# Mutating a minibinder against a MerR family regulator

Our target is a MerR family transcriptional regulator from Paracoccaceae, possibly just one domain of the protein. The site we are looking at is almost entirely helical, with nonpolar side chains lying among charged ones.

Here is the target: MTEYFTESQTIAAVIGLSKARLAAFLNADLITSTPSVQGATFRPVDLSRLALLCDLADNFDLDGDALGVVIGLIDQLHTARFHLFAMAEAIEAEPPDLRQRVGARFVGILAV

And here is our starting binder, 63 residues long: MSKIDKEEFFKLLRENEKLFQEVLIAKITGSDSYEEAKRRFKESVEKLKKFIKGIEPIILPRF

Co-folded model of the target and the binder:
């Protein structure tokens, strides 16, 4: 069962988050809300992202453009890991001897 | 001071990267160690979450 959180619930659930801070993140396109008839809502994954943004801002003194750069690079890391896992799944679907040959080559390349 | 231990956090990040690589290698090669590699990686994510709560969706997109 997927649950959506209202703005008020989100602010209450995320340490370091305020209404003003949430508005700033939304205005900077660092977080995307899910529209509803009751206003903006947030998924559990959005709460995790908001926690990450707050933690980065507070613990590493990141704000403005610097925060945007860091979160953008983190997004690219996530995408790269997803693509790597998808490629691994494609290889996994091949017959065992092909899978083993490709795997040995991969390990050999990483050993440099 | 209640700031995080940045040295430990960066150590855990490096360990997380190594463990992700181990998962990929085990998956691609068909190694019997795949389930253990996944378990170690997930434990690494749980350790990182103690430092930065929102990190899990970013570094563990789908297992």
């Amino acid at each position: 069962m997927t649950e959506y959180f209202t703005e008020s619930q989100t602010i209450a659930a995320v340490i370091g988050l305020s209404k003003a801070r949430l508005a700033a993140f939304l205005n900077a396109d660092l977080i995307t809300s899910t529209p509803s008839v009751q206003g903006a809502t947030f998924r559990p994954v959005d709460l995790s992202r908001l926690a990450l943004l707050c933690d980065l801002a507070d613990n590493f003194d990141l704000d403005g453009d610097a925060l945007g750069v860091v979160i953008g690079l983190i997004d690219q890391l996530h995408t790269a890991r997803f693509h790597l896992f998808a490629m691994a799944e494609a290889i996994e679907a091949e017959p065992p001897d092909l899978r083993q040959r490709v795997g040995a080559r991969f390990v050999g390349i990483l050993a440099v | 001071m209640s700031k995080i231990d940045k040295e430990e956090f960066f150590k855990l990040l490096r360990e997380n990267e190594k463990l992700f690589q181990e998962v990929l290698i085990a998956k691609i090669t068909g190694s019997d160690s795949y389930e253990e590699a996944k378990r170690r990686f997930k434990e690494s994510v749980e350790k990182l979450k103690k430092f930065i709560k929102g990190i899990e969706p970013i570094i563990l997109p789908r297992f």

Binder helix 1 runs from target F60, past R81 and F85, to the surface around F106. Helix 3 and its flanking loops meet target L52, D55, I74, H78 and F82. Every structure and binding effect we discuss is predicted by computer; none is measured in a laboratory. At each step we mutate the best design so far, which we call the reference.

## Step 1: E56A

We begin in helix 3, where E56 has no lasting contact with the target. Replacing it with alanine is predicted to be neutral. A56 finds no partner either, which probably explains the indifference, and the starting design remains our reference.

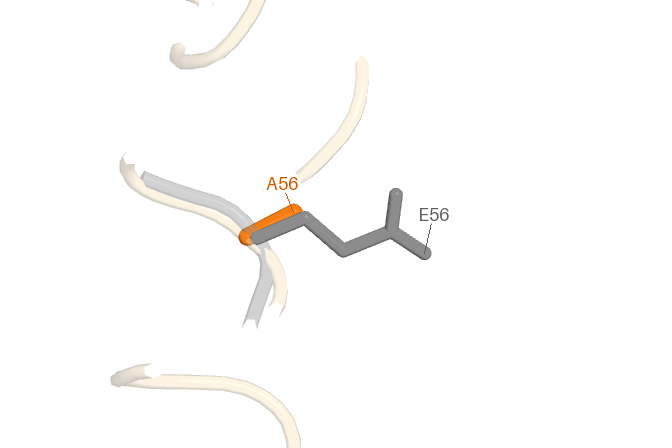
E56A, with the old side chain gray and the new one orange; target residues, blue in other close-ups, are too distant to appear. Dashes in these pictures mark polar contacts in a single prediction; the description keeps to bonds found in a majority of the models.

## Step 2: F10L, F20R and I58A

In helix 1, F10 rests on target F60, and F20 on target R81 and L84. In helix 3, I58 touches target L52 and I74. With all three mutated, computed binding goes down, so we keep the reference.

L10 loses its contact, R20 puts a positive charge beside target R81, and A58 trades its packing for a backbone hydrogen bond to that arginine. Binder N16 and I59 lose their hydrogen bonds to it. Repulsion is plausible, but we cannot apportion blame here.

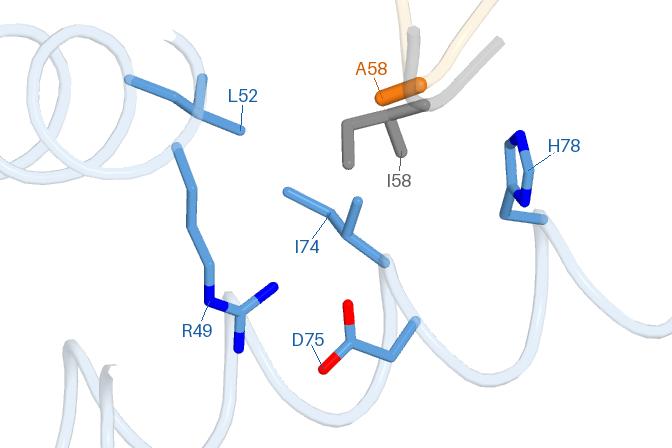
I58A, shown with target R49, L52, I74, D75 and H78.

## Step 3: K27L, G30D and G54M

K27, in helix 1, lies against target F85, A88, E89 and E92, forms a salt bridge with E92, and hydrogen-bonds through its backbone to target R99. Loop residue G30 grazes that arginine, while G54 in helix 3 brushes target S48, A51 and L52.

Predicted affinity is far lower, and the reference stands. The variant cannot be placed reliably on the target, so we have no new contacts to interpret.

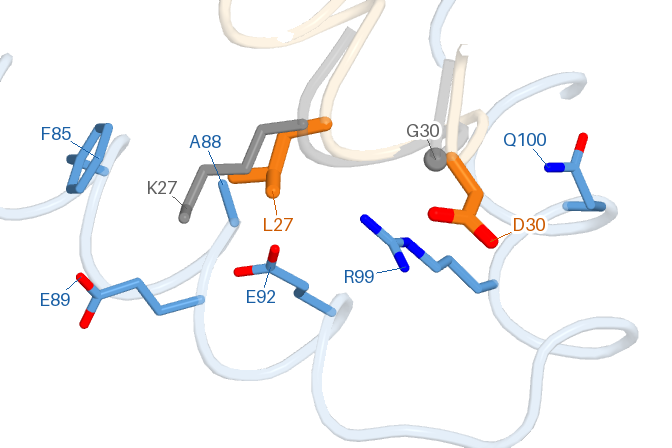
K27L and G30D, overlaid on the earlier design's pose, with target F85, A88, E89, E92, R99 and Q100.

## Step 4: F20R

Now take F20R alone, replacing the ring that lies on target R81 and L84. This variant is inferior by the score and is dropped. R20 still touches target R81, but loses L84, and the hydrogen bonds from binder N16 and I59 disappear again. The likely lesson is that an aromatic ring can lie comfortably along an arginine, whereas another arginine brings repulsion.

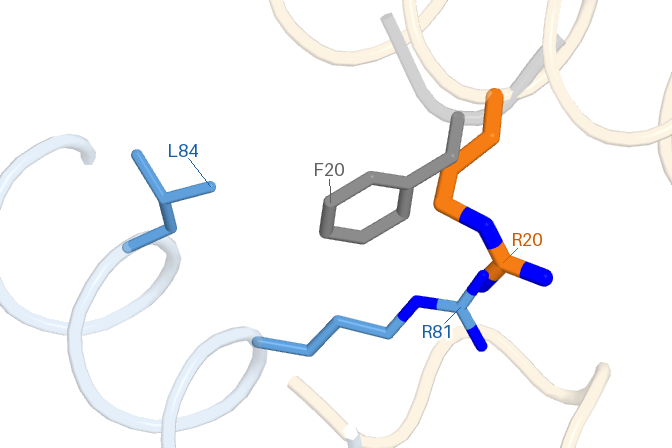
F20R beside target R81 and L84.

## Step 5: K27L

Next comes K27L alone, at the lysine that pairs with target E92. The mutation is predicted to be deleterious, so lysine stays. Leucine touches the same patch but cannot form the salt bridge, and the backbone bonds from binder positions 27 and 28 to target R99 are lost. Packing alone appears insufficient. The drop is smaller than in step 3, suggesting that one or both glycine mutations contribute there.

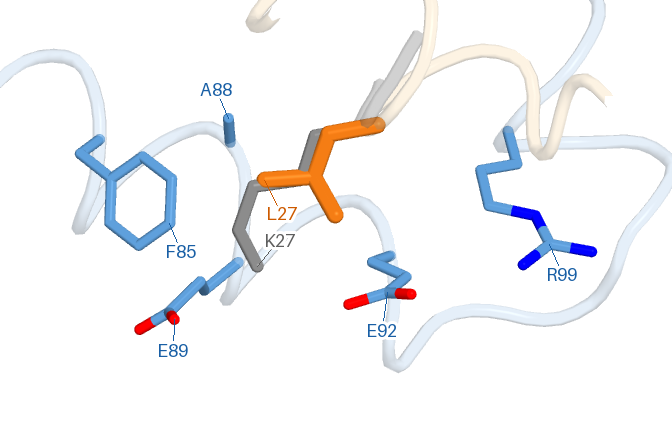
K27L among target F85, A88, E89, E92 and R99.

## Step 6: L24Y

L24, in helix 1, sits against target L84 and F85. With tyrosine here, predicted affinity is lower, and we retain leucine. Y24 hydrogen-bonds to the backbone of target L84 and touches L84, A88 and F106, but leaves F85; binder I28 also loses target V102. Perhaps the larger, more polar ring disturbs the fit more than its hydrogen bond can repay.

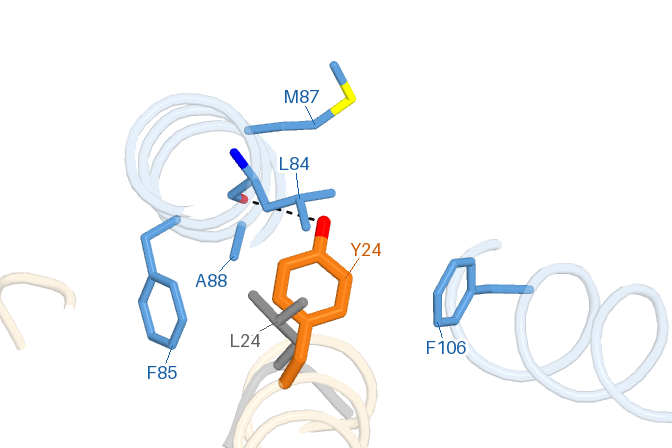
L24Y with target L84, F85, M87, A88 and F106.

## Step 7: I52L, I58Y and F63Q

Binder I52, in a loop, touches target L52 and D55. I58 meets target L52 and I74, and the terminal F63 rests on target F85. Computed binding goes up, and this triple mutant becomes the reference.

Binder L52 now lies against target D55 and N59, while neither Y58 nor Q63 holds a steady contact, and binder F10 loses target F60. These contacts do not explain the gain, and no single mutation can claim it.

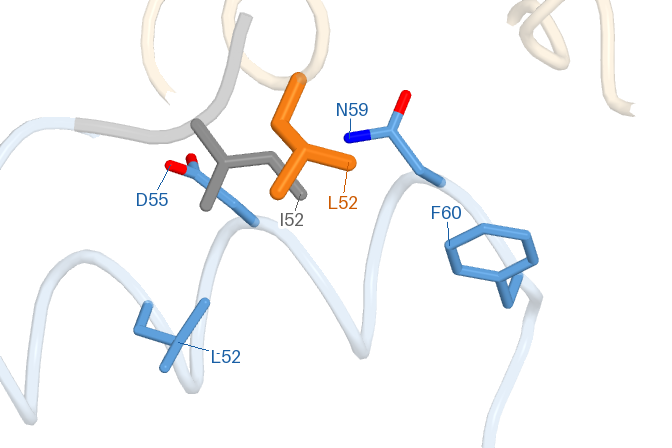
Binder mutation I52L near target L52, D55, N59 and F60.

## Step 8: F41D and K53N

F41, in helix 2, only skims target R81. K53, in helix 3, forms a salt bridge with target D55 in the current reference. Together the mutations are predicted to be strongly deleterious, and neither is kept. No trustworthy bound arrangement emerges. Swapping a large hydrophobic residue for aspartate might destabilize the binder's own fold, but that is conjecture.

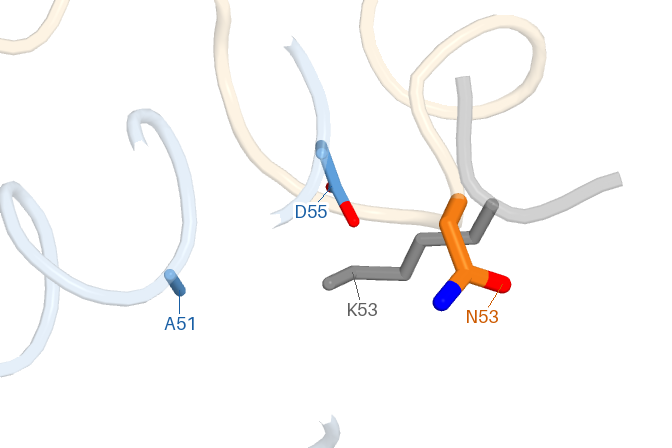
K53N with target A51 and D55.

## Step 9: K53E

What happens if we reverse the charge of K53, the partner of target D55? Computed binding goes down, leaving the reference unchanged. E53 makes only glancing contact with that aspartate. Both side chains are now negative, so repulsion is a reasonable explanation.

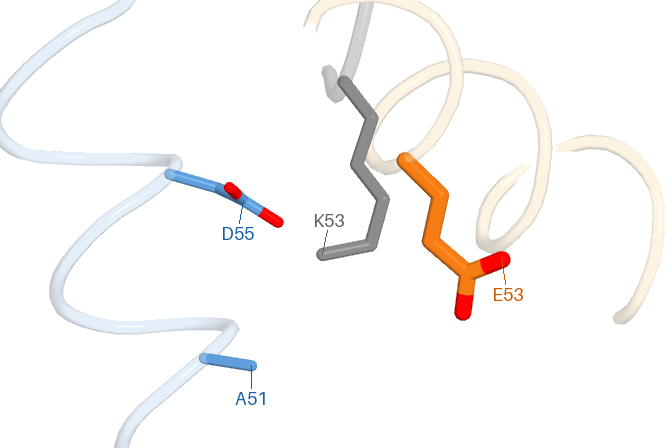
K53E with target A51 and D55.

## Step 10: K27H

We return to K27, which stretches across target F85, A88 and E89 to pair with E92, and try histidine. The result is far inferior by the score, and we set it aside. H27 hydrogen-bonds to target E92 but gives up the salt bridge, the F85 contact and the backbone bond to R99. A shorter, mostly neutral side chain probably suits this acidic patch poorly, though the contacts do not explain why the drop exceeds leucine's.

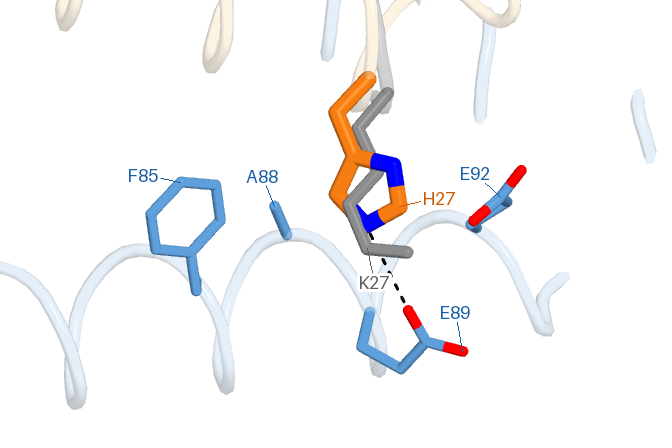
K27H among target F85, A88, E89 and E92.

## Step 11: L12R, F20R and T29S

All three positions lie in helix 1. L12 has no persistent partner on the target, F20 covers target R81 and L84, and T29 touches target G103. Predicted affinity is much lower, so the reference holds. The modelled complex is too uncertain to read. F20R, already unfavorable alone, probably contributes, but we cannot separate the others' effects.

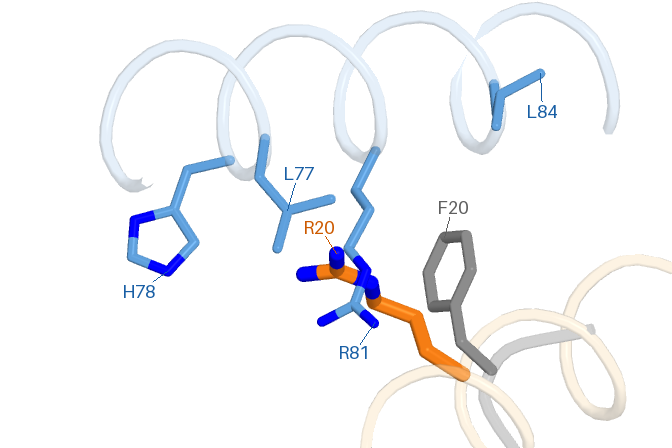
F20R, overlaid on the earlier design's pose, with target L77, H78, R81 and L84.

## Step 12: F9Y, L24I and K27A

Still in helix 1, F9 touches target F60, L24 nestles against target L84, F85 and F106, and K27 pairs with target E92. This combination is predicted to be deleterious and is not carried forward.

Y9 and I24 keep their predecessors' partners. A27, however, scarcely reaches target A88, and both the salt bridge and the backbone bonds to target R99 vanish. That makes K27A our main suspect, although it is not isolated.

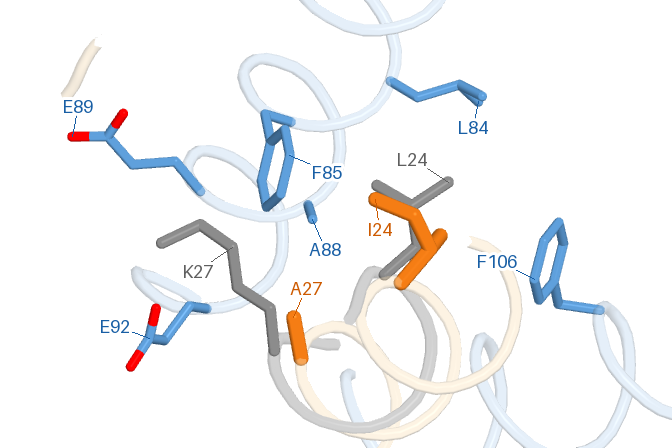
L24I and K27A with target L84, F85, A88, E89, E92 and F106.

## Step 13: K3V

K3, in the binder's opening loop, forms a salt bridge with target D61. With valine there, predicted affinity is higher, giving us a new reference. V3 makes no stable contact, while the distant binder K53 gains packing against target D55. The local contacts offer no explanation, but this salt bridge seems dispensable.

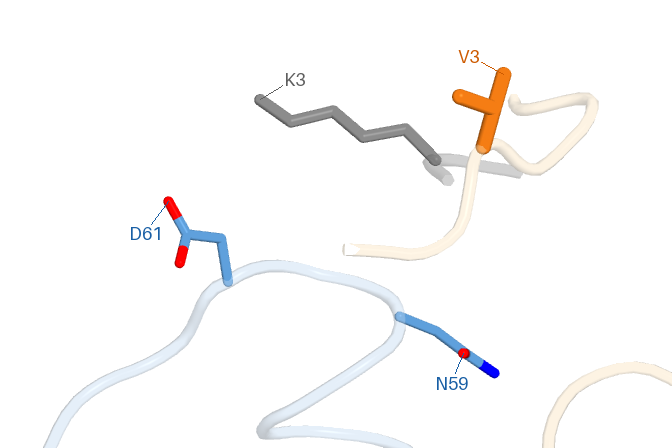
K3V near target N59 and D61.

## Step 14: I59L

I59, in helix 3, hydrogen-bonds through its backbone to target R81. Leucine is superior by the score, and we carry it forward. The backbone bond persists; elsewhere, binder V23 gains contact with target F85, and binder K53 loses its packing on target D55. Moving the side chain's branch point may suit the helix better or let the binder settle differently.

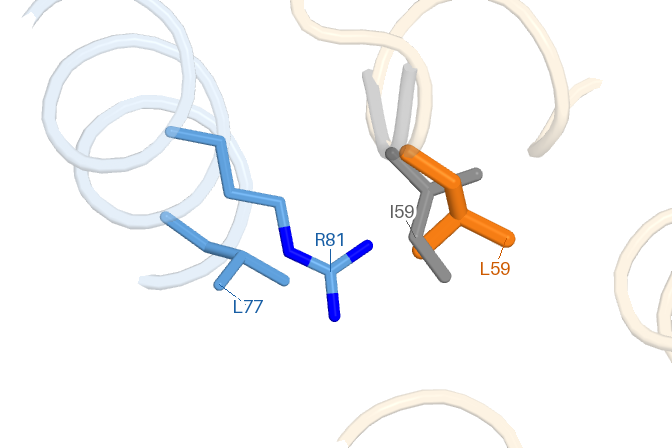
I59L beside target L77 and R81.

## Step 15: E17D

In this reference, E17 of helix 1 only brushes target R81. When we shorten it to aspartate, computed binding stays about level, so we keep glutamate. D17 makes the same marginal contact and carries the same charge, which is probably why little changes.

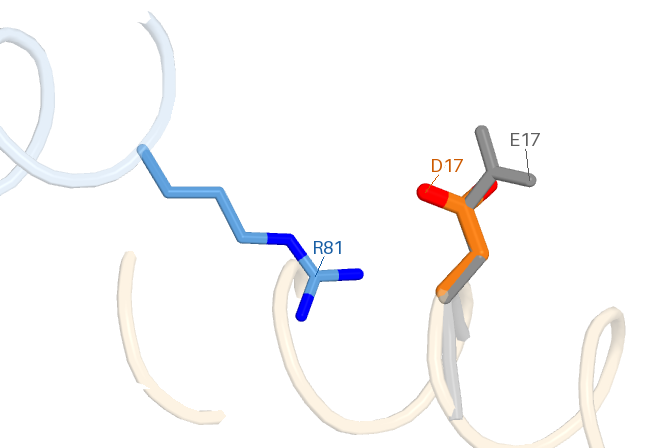
E17D beside target R81.

## Step 16: V3K and K53P

V3, with no steady partner, returns to lysine. Proline replaces K53, which here touches target I15 and holds target D55 by a salt bridge and a backbone hydrogen bond. The pair is predicted to be beneficial and enters the reference.

K3 does not regain its salt bridge, and P53 only grazes target D55. Binder K6 gains a hydrogen bond to the backbone of target N59, and binder F10 recovers target F60, while binder F51, L52 and I55 give up contacts. Proline may stiffen the start of helix 3 helpfully, but it is not tested alone.

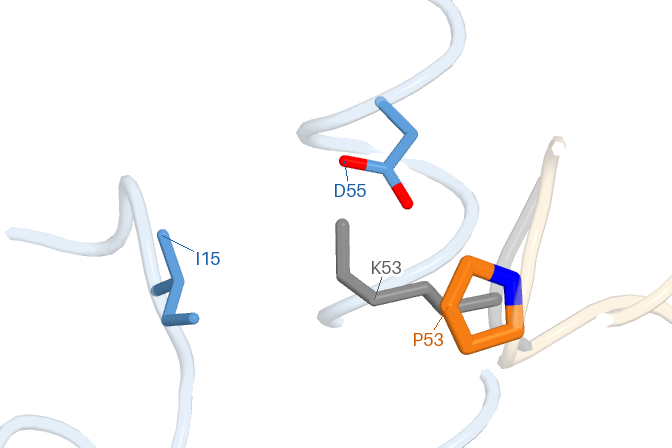
K53P with target I15 and D55.

## Step 17: I28S, G54L and L59E

I28, in helix 1, fits against target A88, I91 and F106, with a backbone bond to R99. In helix 3, G54 skims target S48 and L52, and the L59 backbone bonds to target R81. Computed binding goes down sharply, and we keep the reference. There is no dependable pose to inspect. Losing hydrophobic side chains at 28 and 59, or crowding at 54, could each contribute.

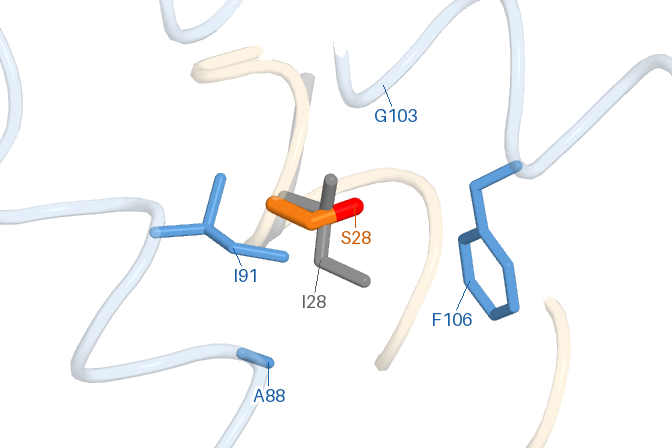
I28S with target A88, I91, G103 and F106.

## The design with I52L, K53P, I58Y, I59L and F63Q

Our best design is the one from step 16: MSKIDKEEFFKLLRENEKLFQEVLIAKITGSDSYEEAKRRFKESVEKLKKFLPGIEPYLLPRQ

Its predicted affinity is far higher than the starting design's, and its interface is modelled with confidence. Y58, initially without a steady partner, now hydrogen-bonds to target R49 and lies against R49, L52, I74 and H78.

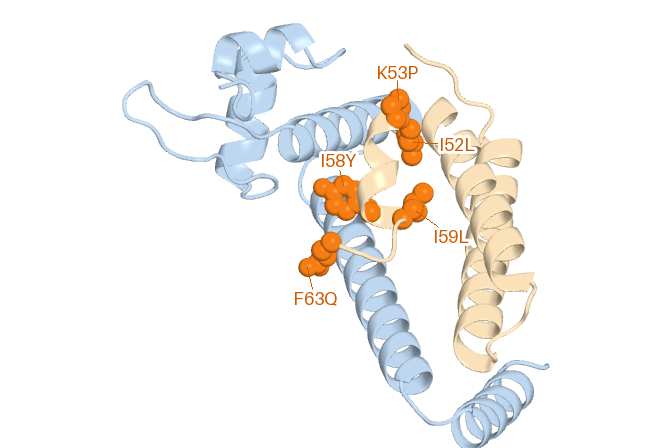
The final complex, with the target pale blue, the binder pale orange and side chains that differ from the start as orange spheres.

So what does this target want? Along binder helix 1, the predictions favor phenylalanine at 20 against target R81 and L84, leucine over tyrosine at 24, and lysine at 27, whose length and charge suit target E92. Hydrophobic binder residues 25 and 28 cover the surface around target F106, and aromatic residues 9 and 10 meet target F60, though none of these is tested alone.

Around helix 3, the predictions favor leucine at 59 and, as parts of combinations, leucine at 52, proline at 53 and tyrosine at 58. The salt bridges from binder positions 3 and 53 appear expendable. The changes to avoid, on these predictions, are a positive charge at 20 beside target R81, a negative charge at 53 beside target D55, and a shorter, uncharged replacement for binder K27.